# Nanobody mutants against a bacterial acyl carrier protein

A phenylalanine on a loop stood out in the otherwise helical binding site of this target, a bacterial acyl carrier protein. The helices contributed both aliphatic and acidic side chains, and the binder set against them was a nanobody (VHH).

Target sequence: MPGIQETTEIEQTVRSILVTDLFVEVPEIGLDDGLRGIVGLDSLGFVELRVQCEDRFGVRISEKEFSPENFVSIRSISELVRRLQTGPAASGERDVTADRTPGGERSDAG

Starting nanobody: EVQLVESGGGVVQPGGSLRLSCAASGFTFSGYFMYWYRQAAGIERELIAFISRSGFAAYVDSVKGRFTISRDNSENTMYLQMNSLRAEDTGLYYCATKIILDGEPVLVWGQGTLVTVSS

Predicted structure:
């Protein structure tokens, strides 16, 4: 069931960020490959990925949305981006409370 | 030509402070993320902090609260203020940036500045 339709413009952009902006050297990053384990991103790499995604896609990723679960893979990030591009534009106010202190990222398991 | 030049390294005692500078030239400094890497002897370089184009700063846990990254776009200079230095902070400190040239990602490094924390 792998196919071209699993790789949309969003997924290809996330892969490009990993390769060209974060300089990940894994030969081929699968859509479901774990970014911490297989790709090897550390905590700071994930923060950079968040900021690069916000910049490239023109979205805001709240502290709650910046989670290991949403950032586990290219697929999960792409699903988050898709929701942010289509949901909050009109009346999606669930993430408007940008009141969390951005301080350091929460500690990762790593 | 893109160049990064680090300075400000030296020998300090544990608990001391140093301020590193990274002077940049050959590109539009304000349009790029800037990075500090650290390399201890015999170990690969590791990213320890970055600062975004808009000034958002982030750090690895081991330096959080002790190091502060900043940038002055009018002077094309990035800084790393290092306080409460520990022996494990000893190493070469590199500034870096990531530039796309002709469709190819290019990582540009400075020469490194040595920080030695010893009693």
């Amino acid at each position: 069931m792998p196919g071209i339709q699993e790789t949309t413009e969003i997924e290809q952009t996330v892969r490009s960020i990993l390769v060209t902006d974060l300089f990940v050297e894994v030969p081929e990053i699968g859509l479901d490959d774990g970014l911490r384990g297989i790709v090897g991103l550390d905590s700071l790499g994930f923060v950079e990925l968040r900021v690069q995604c916000e910049d490239r896609f023109g979205v805001r990723i709240s502290e709650k949305e910046f989670s290991p679960e949403n950032f586990v893979s290219i697929r999960s990030i792409s699903e988050l981006v898709r929701r942010l591009q289509t949901g909050p534009a009109a009346s999606g106010e669930r993430d408007v409370t940008a009141d969390r202190t951005p301080g350091g990222e929460r500690s990762d398991a790593g | 030509e893109v160049q990064l030049v680090e300075s400000g390294g030296g020998v300090v005692q544990p608990g001391g402070s140093l301020r590193l500078s990274c002077a940049a030239s050959g590109f539009t400094f304000s349009g790029y993320f800037m990075y500090w890497y650290r390399q201890a002897a015999g170990i690969e370089r590791e990213l320890i902090a970055f600062i975004s184009r808009s000034g958002f700063a982030a750090y690895v846990d081991s330096v959080k609260g002790r190091f502060t990254i900043s940038r002055d776009n009018s002077e094309n200079t990035m800084y790393l203020q290092m306080n409460s230095l520990r022996a494990e902070d000893t190493g070469l400190y590199y500034c870096a940036t990531k530039i796309i040239l002709d469709g190819e990602p290019v990582l540009v490094w400075g020469q490194g500045t040595l920080v030695t924390v010893s009693s």

Every structure and outcome described here was computed, and none was confirmed by experiment. Residues are numbered sequentially along each chain, without an antibody numbering scheme.

In the starting model, the nanobody's CDR1, CDR2 and nearby framework met the target's helical stretch from Leu44 to Asp55, while CDR3 reached target Thr20, Asp21 and the loop residue Phe23. Each mutant was made from, and compared with, the best design up to that point, called the parent.

Mutant 1. Phenylalanine 50, in the nanobody's CDR2, was changed to serine. Its ring had rested against target Leu44, Val47, Glu48 and Val51. The mutant was predicted to bind far more weakly, and the parent was kept. No reliable bound arrangement emerged, probably because a small polar side chain could not cover this largely hydrophobic face of the helix.

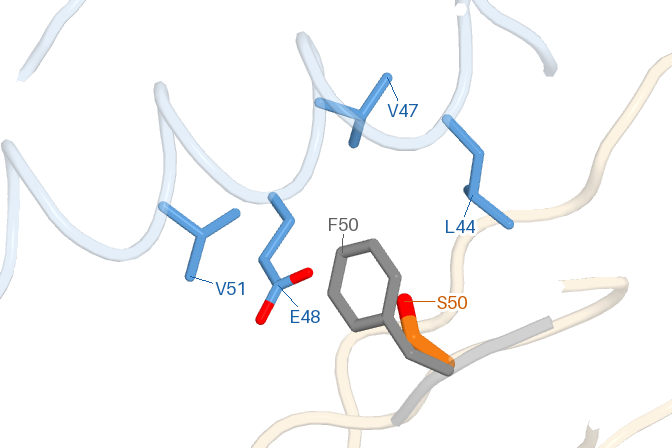
Phenylalanine 50 (gray) to serine (orange), with the mutant laid onto the parent's pose and target Leu44, Val47, Glu48 and Val51 in blue. Each close-up shows one of several predicted models, with close polar atoms joined by dashes; a bond that most other predictions lack is treated as absent in the text.

Mutant 2. The mutation of phenylalanine 50 to glycine removed the side chain from that same patch of target helix. Predicted binding was much weaker than the parent's, and the mutation was dropped. The nanobody could not be placed with confidence. Since glycine and serine fared alike, loss of the ring's packing was the simplest explanation for both.

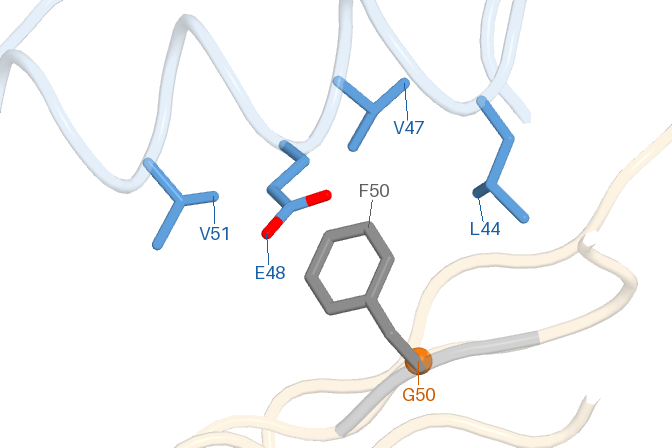
Phenylalanine 50 to glycine, overlaid on the parent's pose, with target Leu44, Val47, Glu48 and Val51.

Mutant 3. In CDR3, proline 105 was changed to threonine. The proline had lain against target Thr20 and Phe23. Predicted binding was essentially unchanged, so the parent stayed. The nanobody shifted on the target, but threonine touched the same residues, which suggested that these contacts did not strictly require the proline ring.

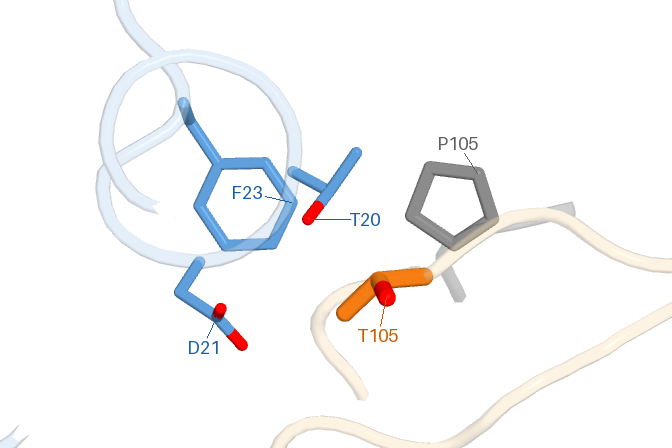
Proline 105 to threonine, with the parent laid onto the mutant's pose, beside target Thr20, Asp21 and Phe23.

Mutant 4. Leucine 107, a CDR3 residue in contact with target Phe23, was changed to histidine. This mutant was predicted to bind more tightly and became the parent. His107 still lay against Phe23, while nanobody Lys98 stopped packing against target Asp21. A flat imidazole may have suited the phenyl ring better than a branched aliphatic group did, although the contacts alone did not explain the gain.

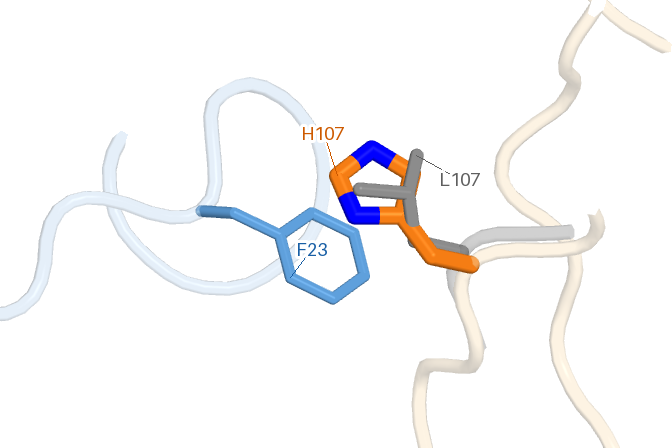
Leucine 107 to histidine, next to target Phe23.

Mutant 5. With His107 now in place, phenylalanine 56 in CDR2 was changed to leucine. The ring had leaned on target Val51. The mutant was predicted to bind more weakly and was set aside. Leu56 only grazed target Val51 and Glu54, and the nanobody moved, bringing its Arg53 close to the target's Arg56. Both the thinner packing and repulsion between these positive charges could have contributed.

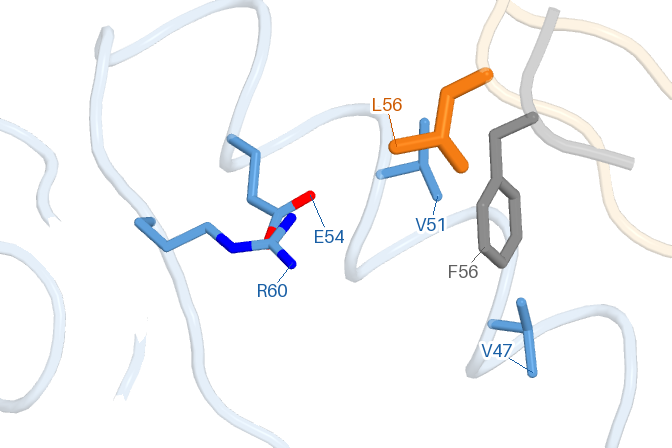
Phenylalanine 56 to leucine, with target Val47, Val51, Glu54 and Arg60.

Mutant 6. Phenylalanine 33 in CDR1, which had covered target Val51 and Gln52, was changed to serine. Predicted binding weakened sharply, leaving the parent in place. The modelled complex was too uncertain for its contacts to be read. Serine was presumably too short and polar to replace the broad surface that the ring had offered the helix.

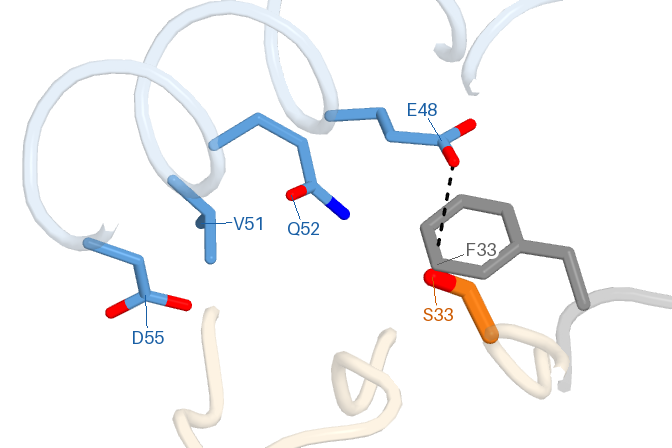
Phenylalanine 33 to serine, with target Glu48, Val51, Gln52 and Asp55.

Mutant 7. The mutation of tyrosine 35 to glutamine altered a CDR1 residue that had both packed against target Glu48 and hydrogen bonded to it. The mutant was predicted to bind much more weakly and was not kept. It had no dependable position on the target. Glutamine can also donate a hydrogen bond, so the tyrosine's reach, rigidity and ring surface probably mattered as well.

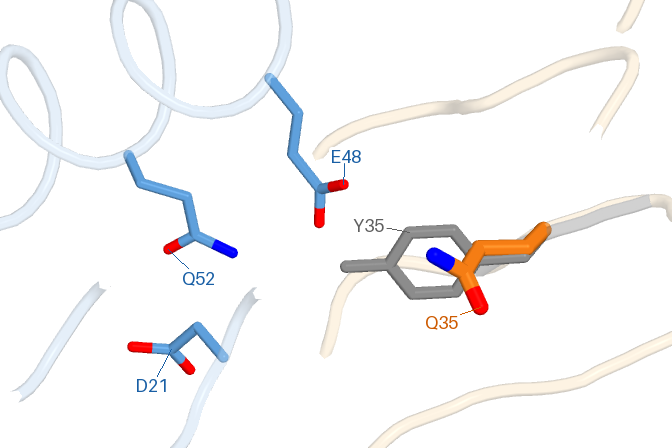
Tyrosine 35 to glutamine, superposed on the parent's pose, with target Asp21, Glu48 and Gln52.

Mutant 8. Serine 52 in CDR2, which had only brushed target Val51, was changed to isoleucine. Far weaker binding was predicted, and the parent was retained. No convincing complex was obtained. Although isoleucine is chemically a good partner for valine, there may have been no room for it here, or the loop may have depended on serine for its shape.

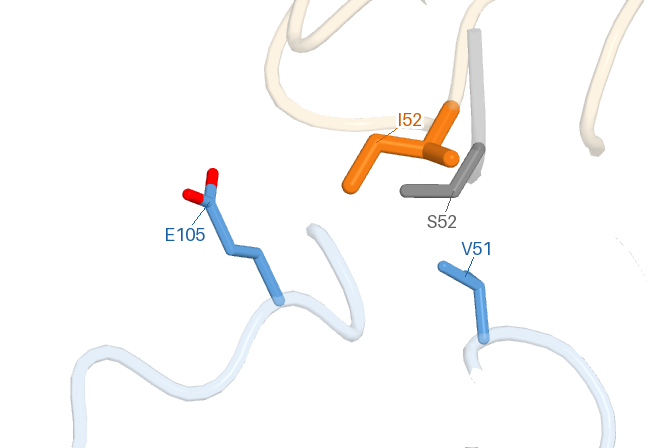
Serine 52 to isoleucine, with target Val51 and Glu105.

Mutant 9. Nanobody phenylalanine 50 was changed to methionine, replacing the ring that had spanned target Leu44, Val47, Glu48 and Val51. The mutant was predicted to bind more weakly and was not carried forward. Met50 kept all of those contacts except Leu44. In a shifted pose, nanobody Ser52 and Ser54 hydrogen bonded to target Asp55, with Ser52 also packing against it, but Phe56 lost its packing against target Val51, as did Pro105 against target Thr20. A flexible hydrophobic chain seemed to be only a partial substitute for the ring, even with the new polar contacts.

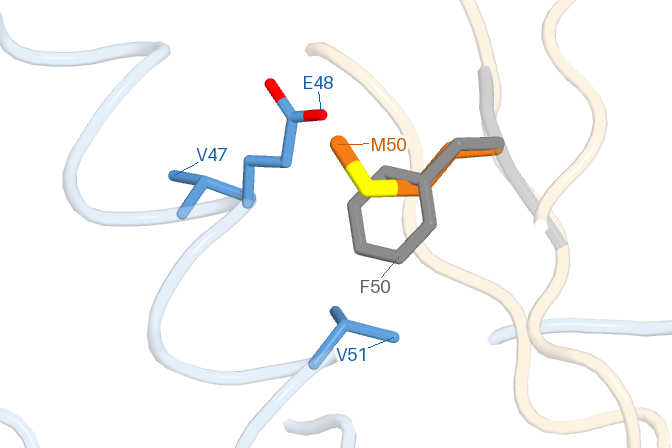
Phenylalanine 50 to methionine, with the parent laid onto the mutant's pose, beside target Val47, Glu48 and Val51.

Mutant 10. Tyrosine 59 in CDR2, in glancing contact with target Leu44, was changed to lysine. The prediction was for weaker binding, so the parent stood. Lys59 made the same marginal contact, which left the result unexplained at the interface. One possibility was that the aromatic ring helped to support the nanobody's own structure.

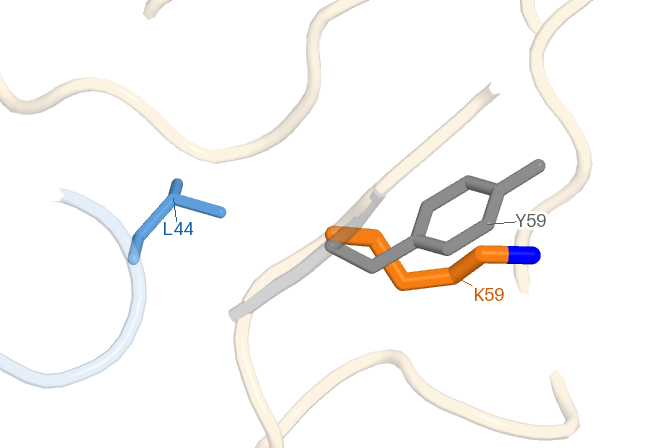
Tyrosine 59 to lysine, with the parent laid onto the mutant's pose, near target Leu44.

Mutant 11. The mutation of phenylalanine 50 to serine was repeated, this time in the His107 parent, where the ring still met target Leu44, Val47, Glu48 and Val51. Again the mutant was predicted to bind far more weakly and was discarded. Its placement was unreliable, suggesting that histidine in CDR3 had not relieved the dependence on this ring in CDR2.

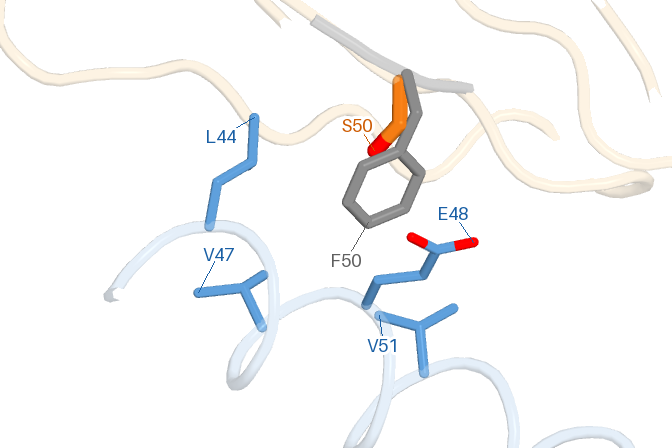
Phenylalanine 50 to serine, overlaid on the parent's pose, with target Leu44, Val47, Glu48 and Val51.

Mutant 12. Nanobody serine 52, at the fringe of target Val51, was changed to arginine. The mutant was expected to bind much more weakly than the parent, which was kept. No trustworthy pose was found. Arginine might in principle have paired with target Glu54 or Asp55, but this result and the one for isoleucine together pointed to a position with little tolerance for bulk, whether charged or hydrophobic.

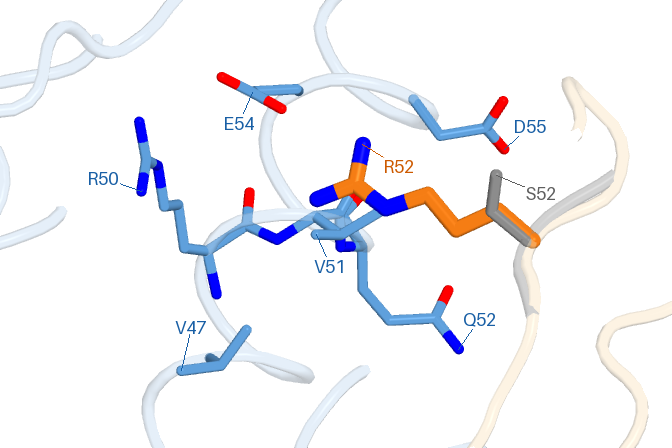
Serine 52 to arginine, with target Val47, Arg50, Val51, Gln52, Glu54 and Asp55.

Mutant 13. Nanobody tyrosine 59, which had just reached target Leu44, was changed to phenylalanine. The two designs were predicted to bind about equally well, and tyrosine was retained. Phe59 touched Leu44 just as lightly. Set beside the lysine mutant, this implied that the hydroxyl was dispensable and the ring useful, perhaps indirectly.

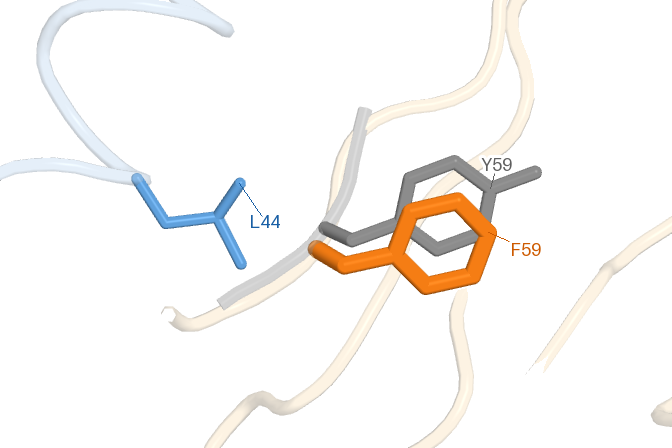
Tyrosine 59 to phenylalanine, near target Leu44.

Mutant 14. In CDR1, phenylalanine 33 was changed to arginine, where the ring had sat against target Val51 and Gln52. A large loss of binding was predicted, and the parent stayed. The mutant's position on the target was uncertain. Size alone appeared insufficient, as a long, charged side chain was probably a poor cover for Val51, despite the acidic residues on the same helix.

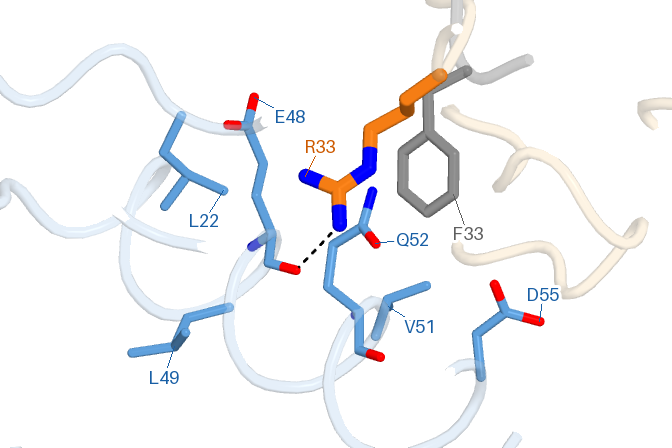
Phenylalanine 33 to arginine, with target Leu22, Glu48, Leu49, Val51, Gln52 and Asp55.

Mutant 15. The mutation of phenylalanine 33 to asparagine put a short amide in place of the ring facing target Val51 and Gln52. This mutant was predicted to bind far more weakly and was dropped. It gave no well-defined complex. Serine, arginine and asparagine differ in size and charge, so their shared result most likely reflected the missing hydrophobic ring.

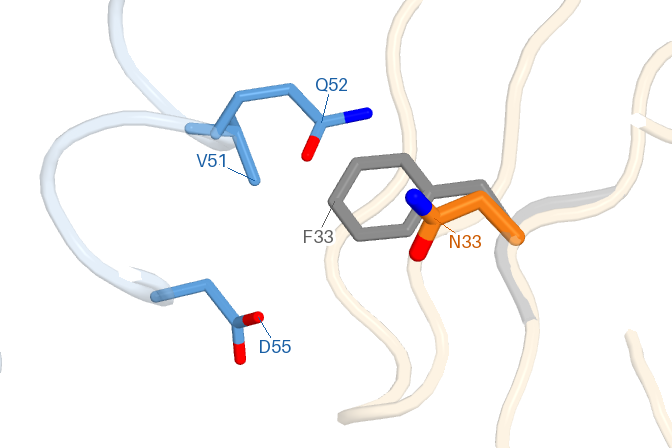
Phenylalanine 33 to asparagine, superposed on the parent's pose, with target Val51, Gln52 and Asp55.

Mutant 16. Nanobody phenylalanine 50 was changed to tyrosine, adding a hydroxyl to the ring that lay on target Leu44, Val47, Glu48 and Val51. Predicted binding was much weaker, and phenylalanine was kept. The mutant could not be positioned reliably. The ring probably occupied a snug, nonpolar space in which a hydroxyl would clash or be buried without a partner. That would also fit the milder loss with methionine, which is nonpolar and can bend.

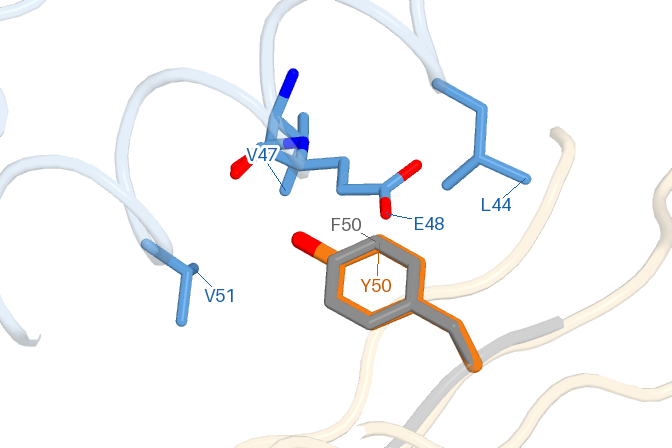
Phenylalanine 50 to tyrosine, overlaid on the parent's pose, with target Leu44, Val47, Glu48 and Val51.

Mutant 17. Proline 105 in CDR3, which had touched target Thr20 and Phe23, was changed to valine. The mutant was predicted to bind more weakly, so proline remained. Val105 kept the contact with Thr20 but lost Phe23, with nothing gained elsewhere. That may explain why it differed from the similarly shaped threonine, which had kept both, although threonine was tried in an earlier parent.

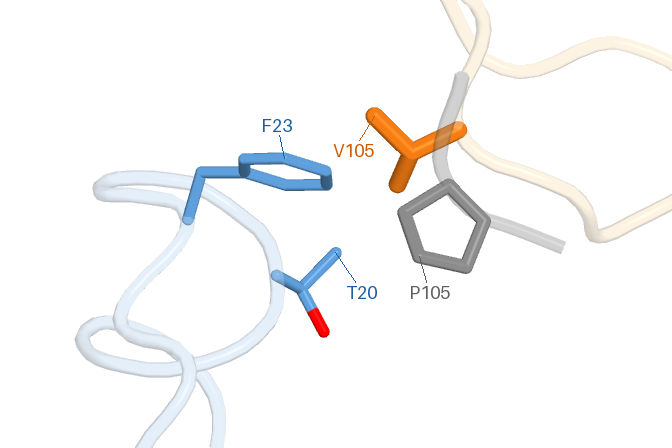
Proline 105 to valine, with target Thr20 and Phe23.

Mutant 18. Lysine 98 in CDR3 was changed to asparagine. The lysine had formed a salt bridge with target Glu48, hydrogen bonded to the backbone of Asp21 and rested on Phe23. The mutant was predicted to bind more tightly and became the parent. Asn98 packed against target Thr20 and hydrogen bonded to its backbone and to Asp21. Elsewhere in the nanobody, Tyr35 gained a hydrogen bond to target Gln52, His107 reached Thr20 and framework Trp109 met Phe23, while Pro105 lost its contact with Phe23. The shorter side chain may have let its neighbors settle closer to the target, outweighing the lost salt bridge.

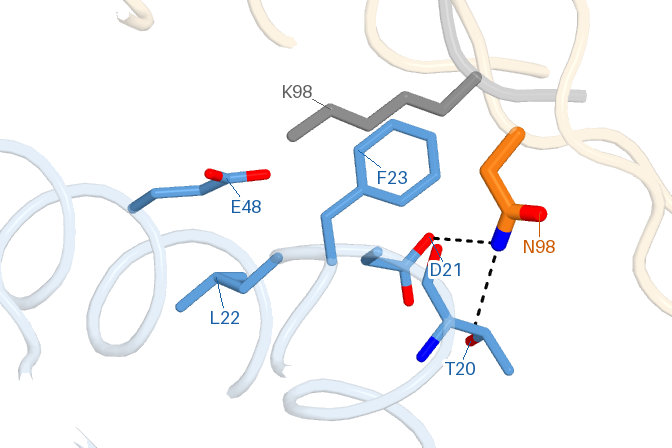
Lysine 98 to asparagine, with target Thr20, Asp21, Leu22, Phe23 and Glu48.

The best design overall was mutant 18, which combined leucine 107 to histidine with lysine 98 to asparagine. It was predicted to bind far more tightly than the starting nanobody, although confidence in its modelled interface was only moderate.

Final nanobody: EVQLVESGGGVVQPGGSLRLSCAASGFTFSGYFMYWYRQAAGIERELIAFISRSGFAAYVDSVKGRFTISRDNSENTMYLQMNSLRAEDTGLYYCATNIILDGEPVHVWGQGTLVTVSS

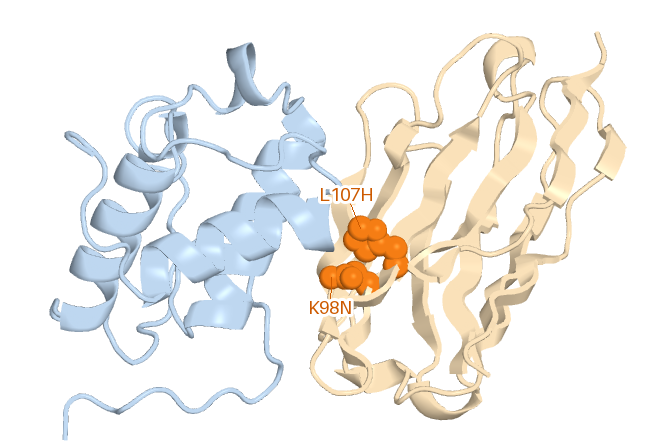
The whole final complex, with the target in pale blue, the nanobody in pale orange and the changed side chains, Asn98 and His107, as orange spheres.

Along the target helix from Leu44 to Asp55, the predictions favored a cover of aromatic side chains. At its center was nanobody Phe50, where methionine cost some predicted binding and serine, glycine or tyrosine cost much more. Phe33 and Phe56 also gathered around target Val51, and Tyr35 combined ring packing with hydrogen bonds to target Glu48 and Gln52. Framework Leu47 and Val60 against target Leu44, and a salt bridge from Arg53 to target Asp55, completed this side of the model, though none of these was mutated.

Around target Thr20, Asp21 and Phe23, the predictions favored a short hydrogen-bonding amide over lysine at nanobody position 98, and histidine over leucine at 107. Target Phe23 ended up among the rings of His107, Tyr37 and Trp109. Position 105 was suited by proline, or by threonine in the starting design. At the margins of the interface, the preference was for a small serine at 52 and an aromatic ring at 59.

The mutations to avoid, by these predictions, were those that removed the rings at nanobody positions 33, 35, 50, 56 or 59, added a hydroxyl at 50, added bulk at 52 or put valine at 105. Despite the site's acidic residues, positive charge at 33, 52, 59 or 98 fared worse than a neutral side chain that fitted the position.